# Refining an antibody Fv against a DUF433 protein

The binder covers a loop-rich face of a DUF433 domain-containing protein from Rhodohalobacter. Charged side chains and exposed backbone lie beside hydrophobic patches, with helical segments alongside. No experiments lie behind what follows: every structure and every effect on binding is a computational prediction.

Target sequence: MAPGNNPIEKRKDVLGGTPVFKSTRVPVSTFFEYLELGHTINDFLNDFPTVSREQAIQVLEKFKDQLLQPQ

Starting Fv: VH: DVQLQESGPGLVKPSQSLSLTCSVTGYSIRPFYLLNWIRQFPGNKLEWMGYIDHNGNTEYNPSLKNRVSITRDTSKNQFFLKLNSVTAEDTARYYCTRKSDPRTYWGQGTLVTVSA VL: DIVMTQSQKFMSTSVGDRVSITCKASQNIDNFLAWYQQKPGQSPKLLIYSASRRATGVPDRFTGSGSGTDFTLTINNMKSEDLADYFCQQDYTDPLTFGAGTKLELK

A model of the two together, with the target as the first chain:
């Protein structure tokens, strides 16, 4: 992951170390579960306003970039 | 709208287990990240007891020294608290809460008295 | 565990006053601070999250400020319906912890 723009963090003693959006307690997995159930990004952001649109898009872009890299 | 309601015995004898149910009504299923149990002692002090997340993972307040367990029955939209080996110091109003940051839904709370 | 201290247990106030309630954390919690209001016979209600952001439906006379260890809830133009207990709560690390509360009373 590129340094300085990582939208994800793990902190000791926050939800058992679950990956969360940086500076929130919102699991990244919750974002993907919204999408898997057919909800929109806007639905997710309305329910979890501590997460910015930029962070949600950054998560999608980072996983897309990982899949597209030739390694 | 989502509503939470706690239920269970209001009186429990020392050394027994306290068992409570949280029923969620008026809601179609959406992901939530935490359901918590929180208690309020006489004198208004609040204590977070633990949570269960949407995947069934739990975390507990270490102050409860493994006396607590939180479980769920998703088919009934019910969540459960069990507190073992109670003493009079466990007398409190017990709340269940659903957190979807920042939205927090609180039940009305149920008073549990531990007395011989 | 992070200890949350509300040094004032009671505050006497009058309708129309500006009231400030303080909360101190035993270590840095960034902006991971919530304020709850609890009226007699009711469950707590979220007022402020992330130290300064009002929850939906909360009047703008309630403002939160501070970061790190020192936090303040301010009520401008206090109303009789604001008479309640007020609790701060940190969600920086588990276990989540609450202050002991501050009760607002009429003078």

Numbering is sequential along each chain, rather than by an antibody scheme. Binder residues are labelled VH or VL, and all others belong to the target. Each variant is built on, and compared with, the parent, meaning the best design so far.

## 1. CDR-L3

In simulations of the complex, the VL Asp91→Tyr variant is predicted to bind less favorably than the parent. Both side chains lie against the target's Arg25, but tyrosine is bulky and neutral. A small acidic residue probably suits this positive neighbor better. The starting design remains the parent.

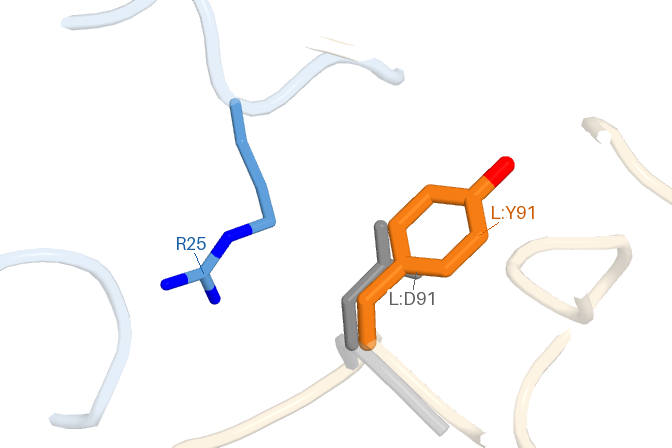
VL Asp91→Tyr beside Arg25, with the old side chain in gray, the new one in orange and target residues in blue. Only one of the repeated predictions is pictured each time, with dashes for its possible hydrogen bonds; some don't hold up in repeat predictions, and the text doesn't count them.

## 2. CDR-H1, VL framework and CDR-L3

VH Arg30→Met + VL Tyr49→Arg + VL Thr93→Val is likely a large setback. In the parent, VH Arg30 forms a salt bridge with Asp47, framework residue VL Tyr49 rests on Pro49 and Thr50, and VL Thr93 touches Asp13. The variant has no reliable modelled placement and is dropped. Losing the charge pair or the ring could each contribute.

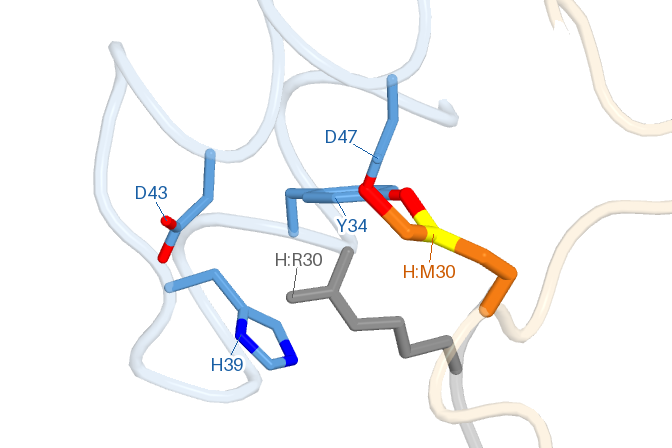
VH Arg30→Met with target Tyr34, His39, Asp43 and Asp47.

## 3. CDR-H1, VL framework and CDR-L3

Following VH Pro31→Ala + VL Tyr49→Asn + VL Tyr92→Phe, the target is predicted to be bound far worse than by the parent. The complex can no longer be modelled with confidence. VH Pro31 had met Glu33, Tyr34 and Leu37, while VL Tyr92 lay against Arg11 and hydrogen-bonded to it through the backbone. Phenylalanine could preserve that bond, so suspicion falls more on the other substitutions, including a second removal of the VL Tyr49 ring. The parent stays.

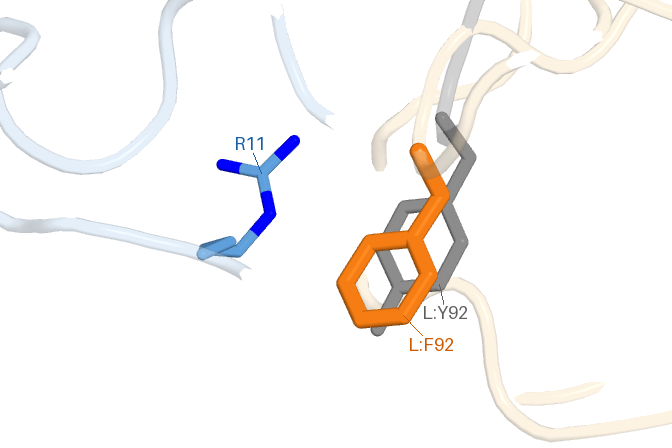
VL Tyr92→Phe beside target Arg11.

## 4. CDR-H2

The VH Asn55→Arg variant is computed to bind about as favorably as the parent. Asparagine only grazes Glu33, whereas arginine reaches it with a salt bridge. An exposed ion pair may merely repay the cost of shedding water and ordering a long side chain. The substitution is not kept.

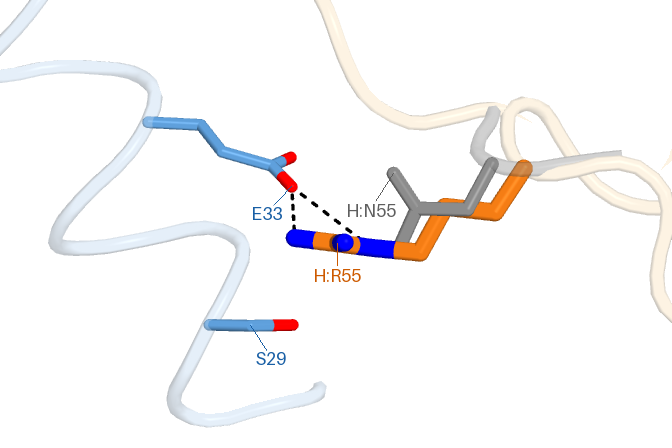
VH Asn55→Arg with target Ser29 and Glu33.

## 5. CDR-L1

VL Phe32→Ser is likely a wash. The ring lies against Ser23 and Thr24, and serine makes no lasting contact with the target. That packing appears to contribute little in this parent, which is retained.

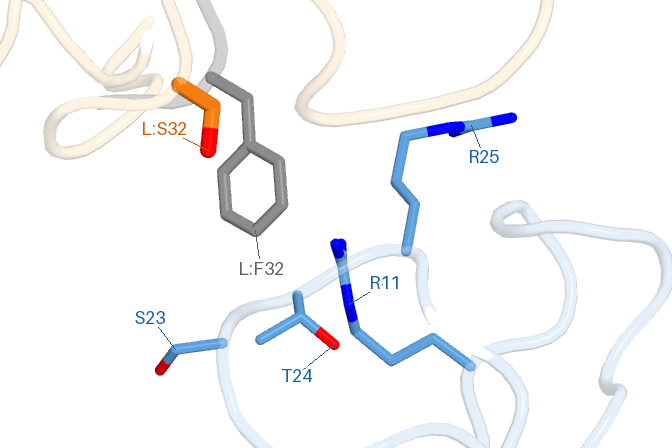
VL Phe32→Ser with target Arg11, Ser23, Thr24 and Arg25.

## 6. CDR-H2 and CDR-L3

After VH Tyr51→Met + VL Asp91→Tyr + VL Leu96→Gln, the target is expected to be bound far worse, and the parent stands. VH Tyr51 had packed against Leu15, with VL Asp91 against Arg25 and VL Leu96 just brushing it. No dependable binding geometry emerges. VL Asp91→Tyr is already unfavorable alone, and the larger loss suggests that its partners add to the damage.

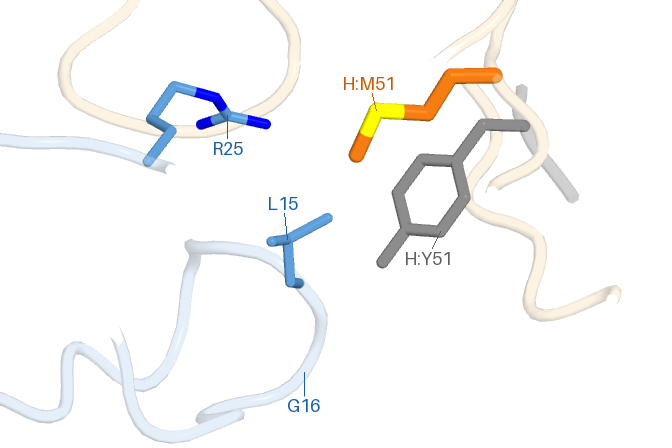
VH Tyr51→Met with target Leu15, Gly16 and Arg25.

## 7. CDR-H3, VL framework and CDR-L2

The VH Asp101→Val + VL Tyr49→Trp + VL Ser50→Leu variant is predicted to bind far less favorably than the parent. Its position on the target is uncertain, and it is discarded. VH Asp101 had touched Val26 and hydrogen-bonded to Thr50, a bond that valine's side chain cannot make. VL Tyr49 and, marginally, VL Ser50 also meet Thr50, so enlarging both may crowd this loop.

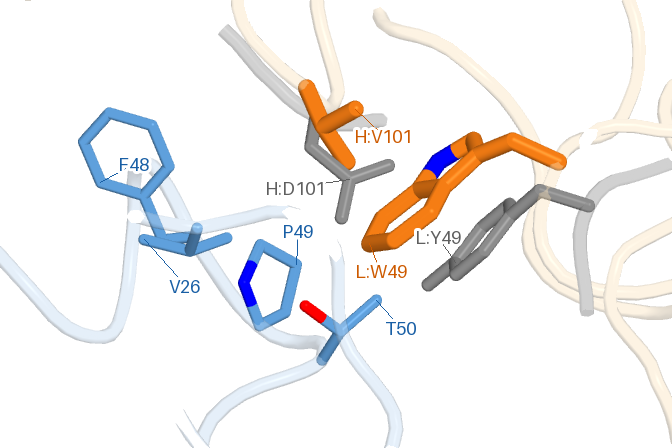
VH Asp101→Val and VL Tyr49→Trp with target Val26, Phe48, Pro49 and Thr50.

## 8. CDR-H3, CDR-L1 and CDR-L3

VH Ser100→His + VL Phe32→Leu + VL Leu96→Asp is likely a setback. VH His100 adds Asp47 to serine's contact with Phe48, VL Leu32 keeps Ser23 but loses Thr24, and VL Asp96 only skims Arg25, as leucine did. Elsewhere, VH Lys99 ends up near the similarly charged Arg25, and VH His54 loses its hydrogen bond to Glu33. These indirect costs may outweigh the added packing. The parent is unchanged.

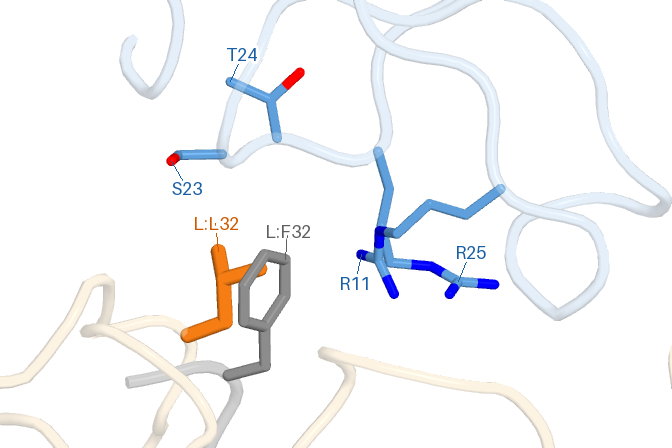
VL Phe32→Leu with target Arg11, Ser23, Thr24 and Arg25.

## 9. CDR-H3, CDR-L2 and CDR-L3

Following VH Asp101→Ser + VL Arg53→Tyr + VL Asp91→Thr, the target is predicted to be bound far worse. The variant yields no trustworthy complex and is set aside. It replaces the aspartates facing Thr50 and Arg25, along with VL Arg53, which hydrogen-bonds to the backbone of Pro49. Disturbing these polar sites together probably removes too much support.

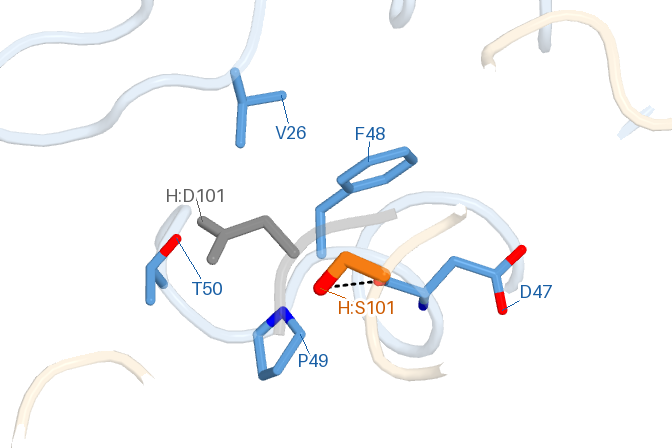
VH Asp101→Ser with target Val26, Asp47, Phe48, Pro49 and Thr50.

## 10. CDR-H2

The modelled VH Glu59→Tyr variant binds about as favorably as the parent. Glutamate scarcely reaches Gly16, and tyrosine finds no consistent partner. Little is lost or gained at the interface, and the parent is kept.

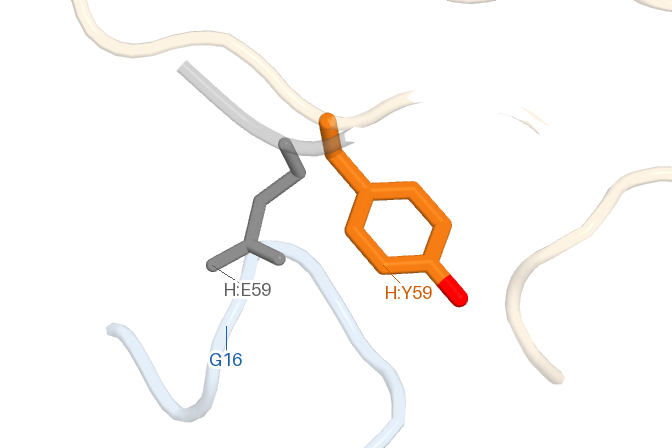
VH Glu59→Tyr near target Gly16.

## 11. CDR-H1

VH Pro31→Arg is likely an improvement. Of proline's contacts with Glu33, Tyr34 and Leu37, arginine keeps only Leu37, but neighboring VH Phe32 now settles against all of them. Removing proline's backbone constraint may let the loop present that aromatic ring to the helix. This variant becomes the parent.

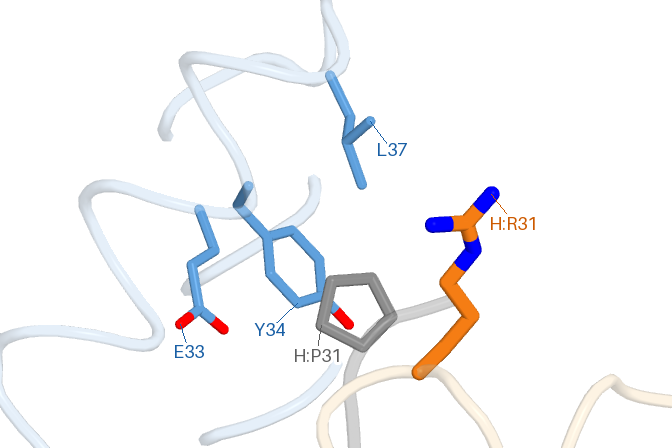
VH Pro31→Arg with target Glu33, Tyr34 and Leu37.

## 12. CDR-H1, CDR-H3 and CDR-L3

After VH Phe32→Met + VH Arg103→Thr + VL Asp94→Trp, the target is expected to be bound far worse than by the new parent. VH Phe32 had covered Thr30, Glu33, Tyr34 and Leu37, while VH Arg103 bonded to Asp47 and the Asn46 backbone. VL Asp94 had paired backbones with Asp13, hydrogen-bonded to the Leu15 backbone and formed a salt bridge with Arg25. No convincing arrangement survives, and the blame cannot be apportioned. The parent stays.

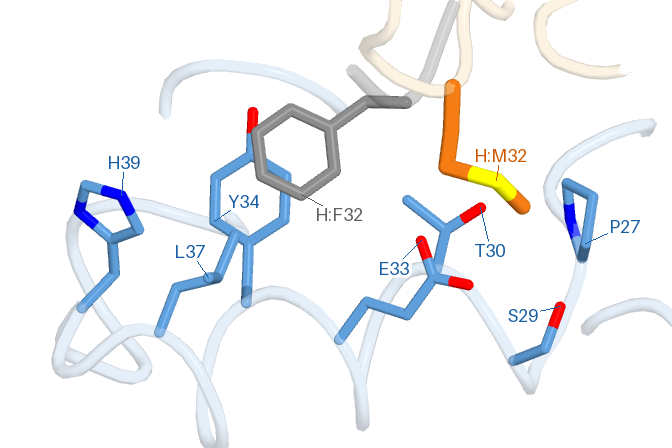
VH Phe32→Met with target Pro27, Thr30, Glu33, Tyr34 and Leu37.

## 13. CDR-H1, CDR-H3 and CDR-L3

In simulations, the VH Tyr33→Thr + VH Arg103→His + VL Thr93→Leu variant is predicted to bind far less favorably than the parent. VH Thr33 loses tyrosine's hydrogen bond to Tyr34 and packing against Phe48. VH His103 gives up arginine's bonds and hardly reaches Asp47, while VL Leu93 still touches Asp13. Packing of VH Arg31 against Leu37 and VL Tyr92 against Arg11 also disappears. The shortened VH side chains are the likelier cause, and nothing is carried forward.

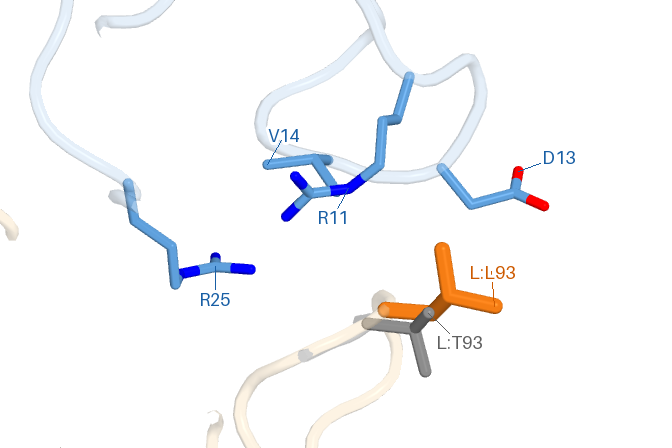
VL Thr93→Leu with target Arg11, Asp13, Val14 and Arg25.

## 14. CDR-H2 and CDR-L1

VH His54→Asp + VH Glu59→Tyr + VL Asp30→Arg is likely an improvement. VL Arg30 forms a salt bridge with Glu9 where aspartate had no stable contact, although it also approaches the positive Arg11. VH Tyr59 now lies against Leu15 and Gly16, and both it and VH Tyr51 hydrogen-bond to the Leu15 backbone.

In exchange, VH Asp54 puts a negative charge near Glu33, replacing histidine's hydrogen bond and packing. The bonds from VH Tyr33 to Tyr34 and VH Asp101 to Thr50 also lapse. The gains seem to prevail, but VH Glu59→Tyr was neutral alone in an earlier parent, and no single substitution can be credited. All three enter the parent.

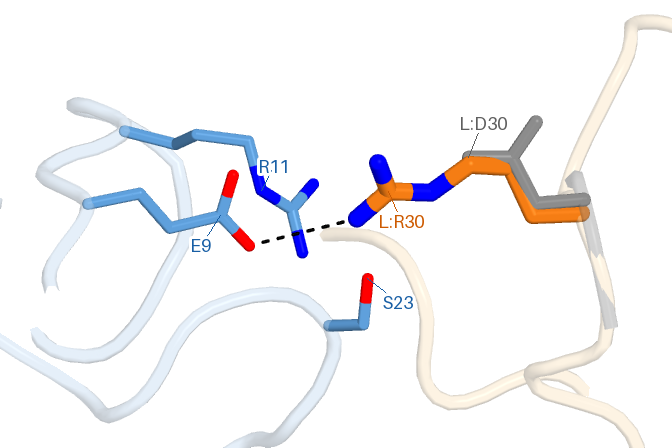
VL Asp30→Arg with target Glu9, Arg11 and Ser23.

## 15. CDR-H3 and CDR-L3

Following VH Pro102→Gly + VL Thr93→Val + VL Pro95→Thr, the target is predicted to be bound better than by the parent. The local contacts do not explain this: VH Gly102 loses proline's contact with Pro49, VL Val93 touches Asp13 as threonine did, and VL position 95 stays unengaged.

Elsewhere, VH Arg31 gains packing against Tyr34, and VH Phe32 moves from Glu33, Tyr34 and Leu37 to Leu15 and Pro27. Replacing the prolines may let the Fv reseat itself. The variant becomes the parent, including the VL Thr93→Val that was discarded with variant 2.

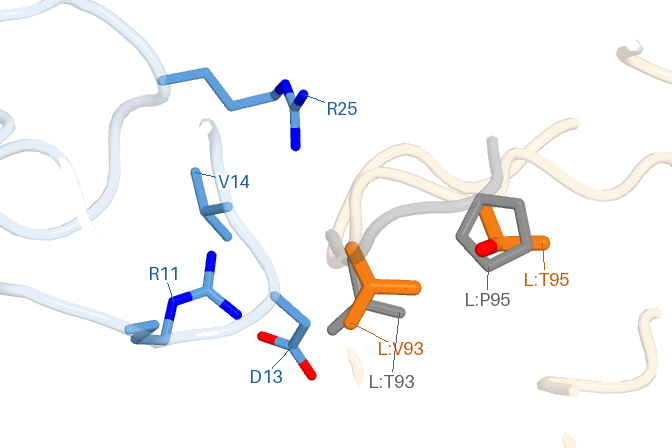
VL Thr93→Val and VL Pro95→Thr with target Arg11, Asp13, Val14 and Arg25.

## 16. CDR-H3, CDR-L1 and VL framework

The VH Asp101→Glu + VL Phe32→Leu + VL Tyr49→His variant is computed to bind far less favorably than the parent. VH Asp101 had nestled among Val26, Phe48, Pro49 and Thr50, again hydrogen-bonding to Thr50 and also to its backbone. The longer glutamate shifts toward Thr24 and Arg25, losing Phe48, Pro49 and the backbone bond.

VL Leu32 keeps Ser23 but loses Thr24 and Arg25, and VL His49 leaves Pro49 and only brushes Thr50. VH Tyr51 gains packing against Leu15, apparently too little to offset the looser hold around Pro49. The parent is retained.

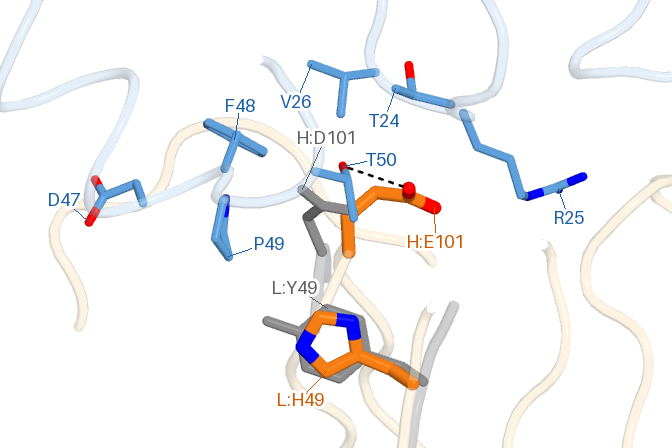
VH Asp101→Glu and VL Tyr49→His with target Thr24, Arg25, Val26, Phe48, Pro49 and Thr50.

## 17. CDR-L3

VL Asp94→Glu is likely a setback. Glutamate preserves the backbone pairing with Asp13, the hydrogen bond to the Leu15 backbone, the contact with Val14 and the salt bridge with Arg25. Only the packing against Asp13 is lost. The extra methylene probably makes the same network less snug, so aspartate stays.

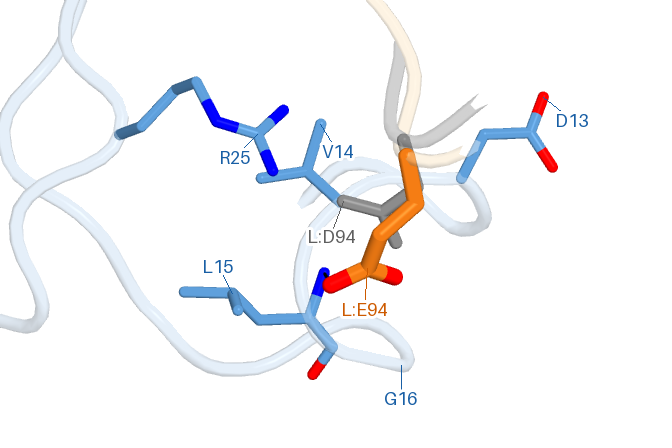
VL Asp94→Glu with target Asp13, Val14, Leu15, Gly16 and Arg25.

## The resulting Fv

Variant 15 is the best design overall. Its interface is modelled with confidence, and it is predicted to bind far better than the starting Fv. It carries VH Pro31→Arg + VH His54→Asp + VH Glu59→Tyr + VH Pro102→Gly + VL Asp30→Arg + VL Thr93→Val + VL Pro95→Thr.

Final Fv: VH: DVQLQESGPGLVKPSQSLSLTCSVTGYSIRRFYLLNWIRQFPGNKLEWMGYIDDNGNTYYNPSLKNRVSITRDTSKNQFFLKLNSVTAEDTARYYCTRKSDGRTYWGQGTLVTVSA VL: DIVMTQSQKFMSTSVGDRVSITCKASQNIRNFLAWYQQKPGQSPKLLIYSASRRATGVPDRFTGSGSGTDFTLTINNMKSEDLADYFCQQDYVDTLTFGAGTKLELK

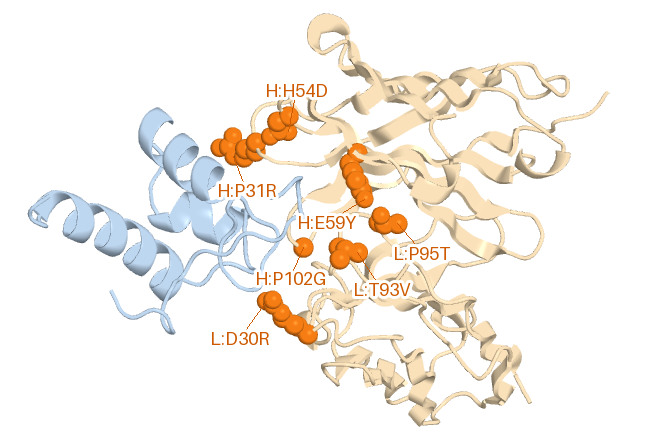
The final complex, with the target in pale blue, the binder in pale orange and side chains that differ from the start as orange spheres.

## What this target wants from a binder

The predictions favor short acidic side chains around Arg25. VL Asp94 pairs with its charge while holding the Asp13–Leu15 backbone, and VL Asp91 lies against it. Single substitutions support both choices: tyrosine at VL 91 and even glutamate at VL 94 fare worse. Next door, VL Tyr92 holds Arg11.

At the Pro49–Thr50 loop, the models favor VH Asp101 for its close fit and hydrogen bonds, VL Tyr49 for aromatic packing and VL Arg53 as a donor to the backbone. Every variant altering these fares far worse, although none tests one alone.

Hydrophobic residues suit the patch around Leu15, Pro27 and Phe48, which VH Phe32 covers, helped by VH Leu34 at Leu15. Arginines suit some acidic sites: VH Arg31 ends up engaging Asp47 and Tyr34, and VL Arg30 reaches Glu9.

The predictions argue against enlarging the closely fitted aspartates, replacing several anchoring residues together, or assuming that every new salt bridge helps, since the one from VH 55 to Glu33 brings no clear gain. They also favor testing replacements for loop prolines, which may let neighboring residues find a better fit.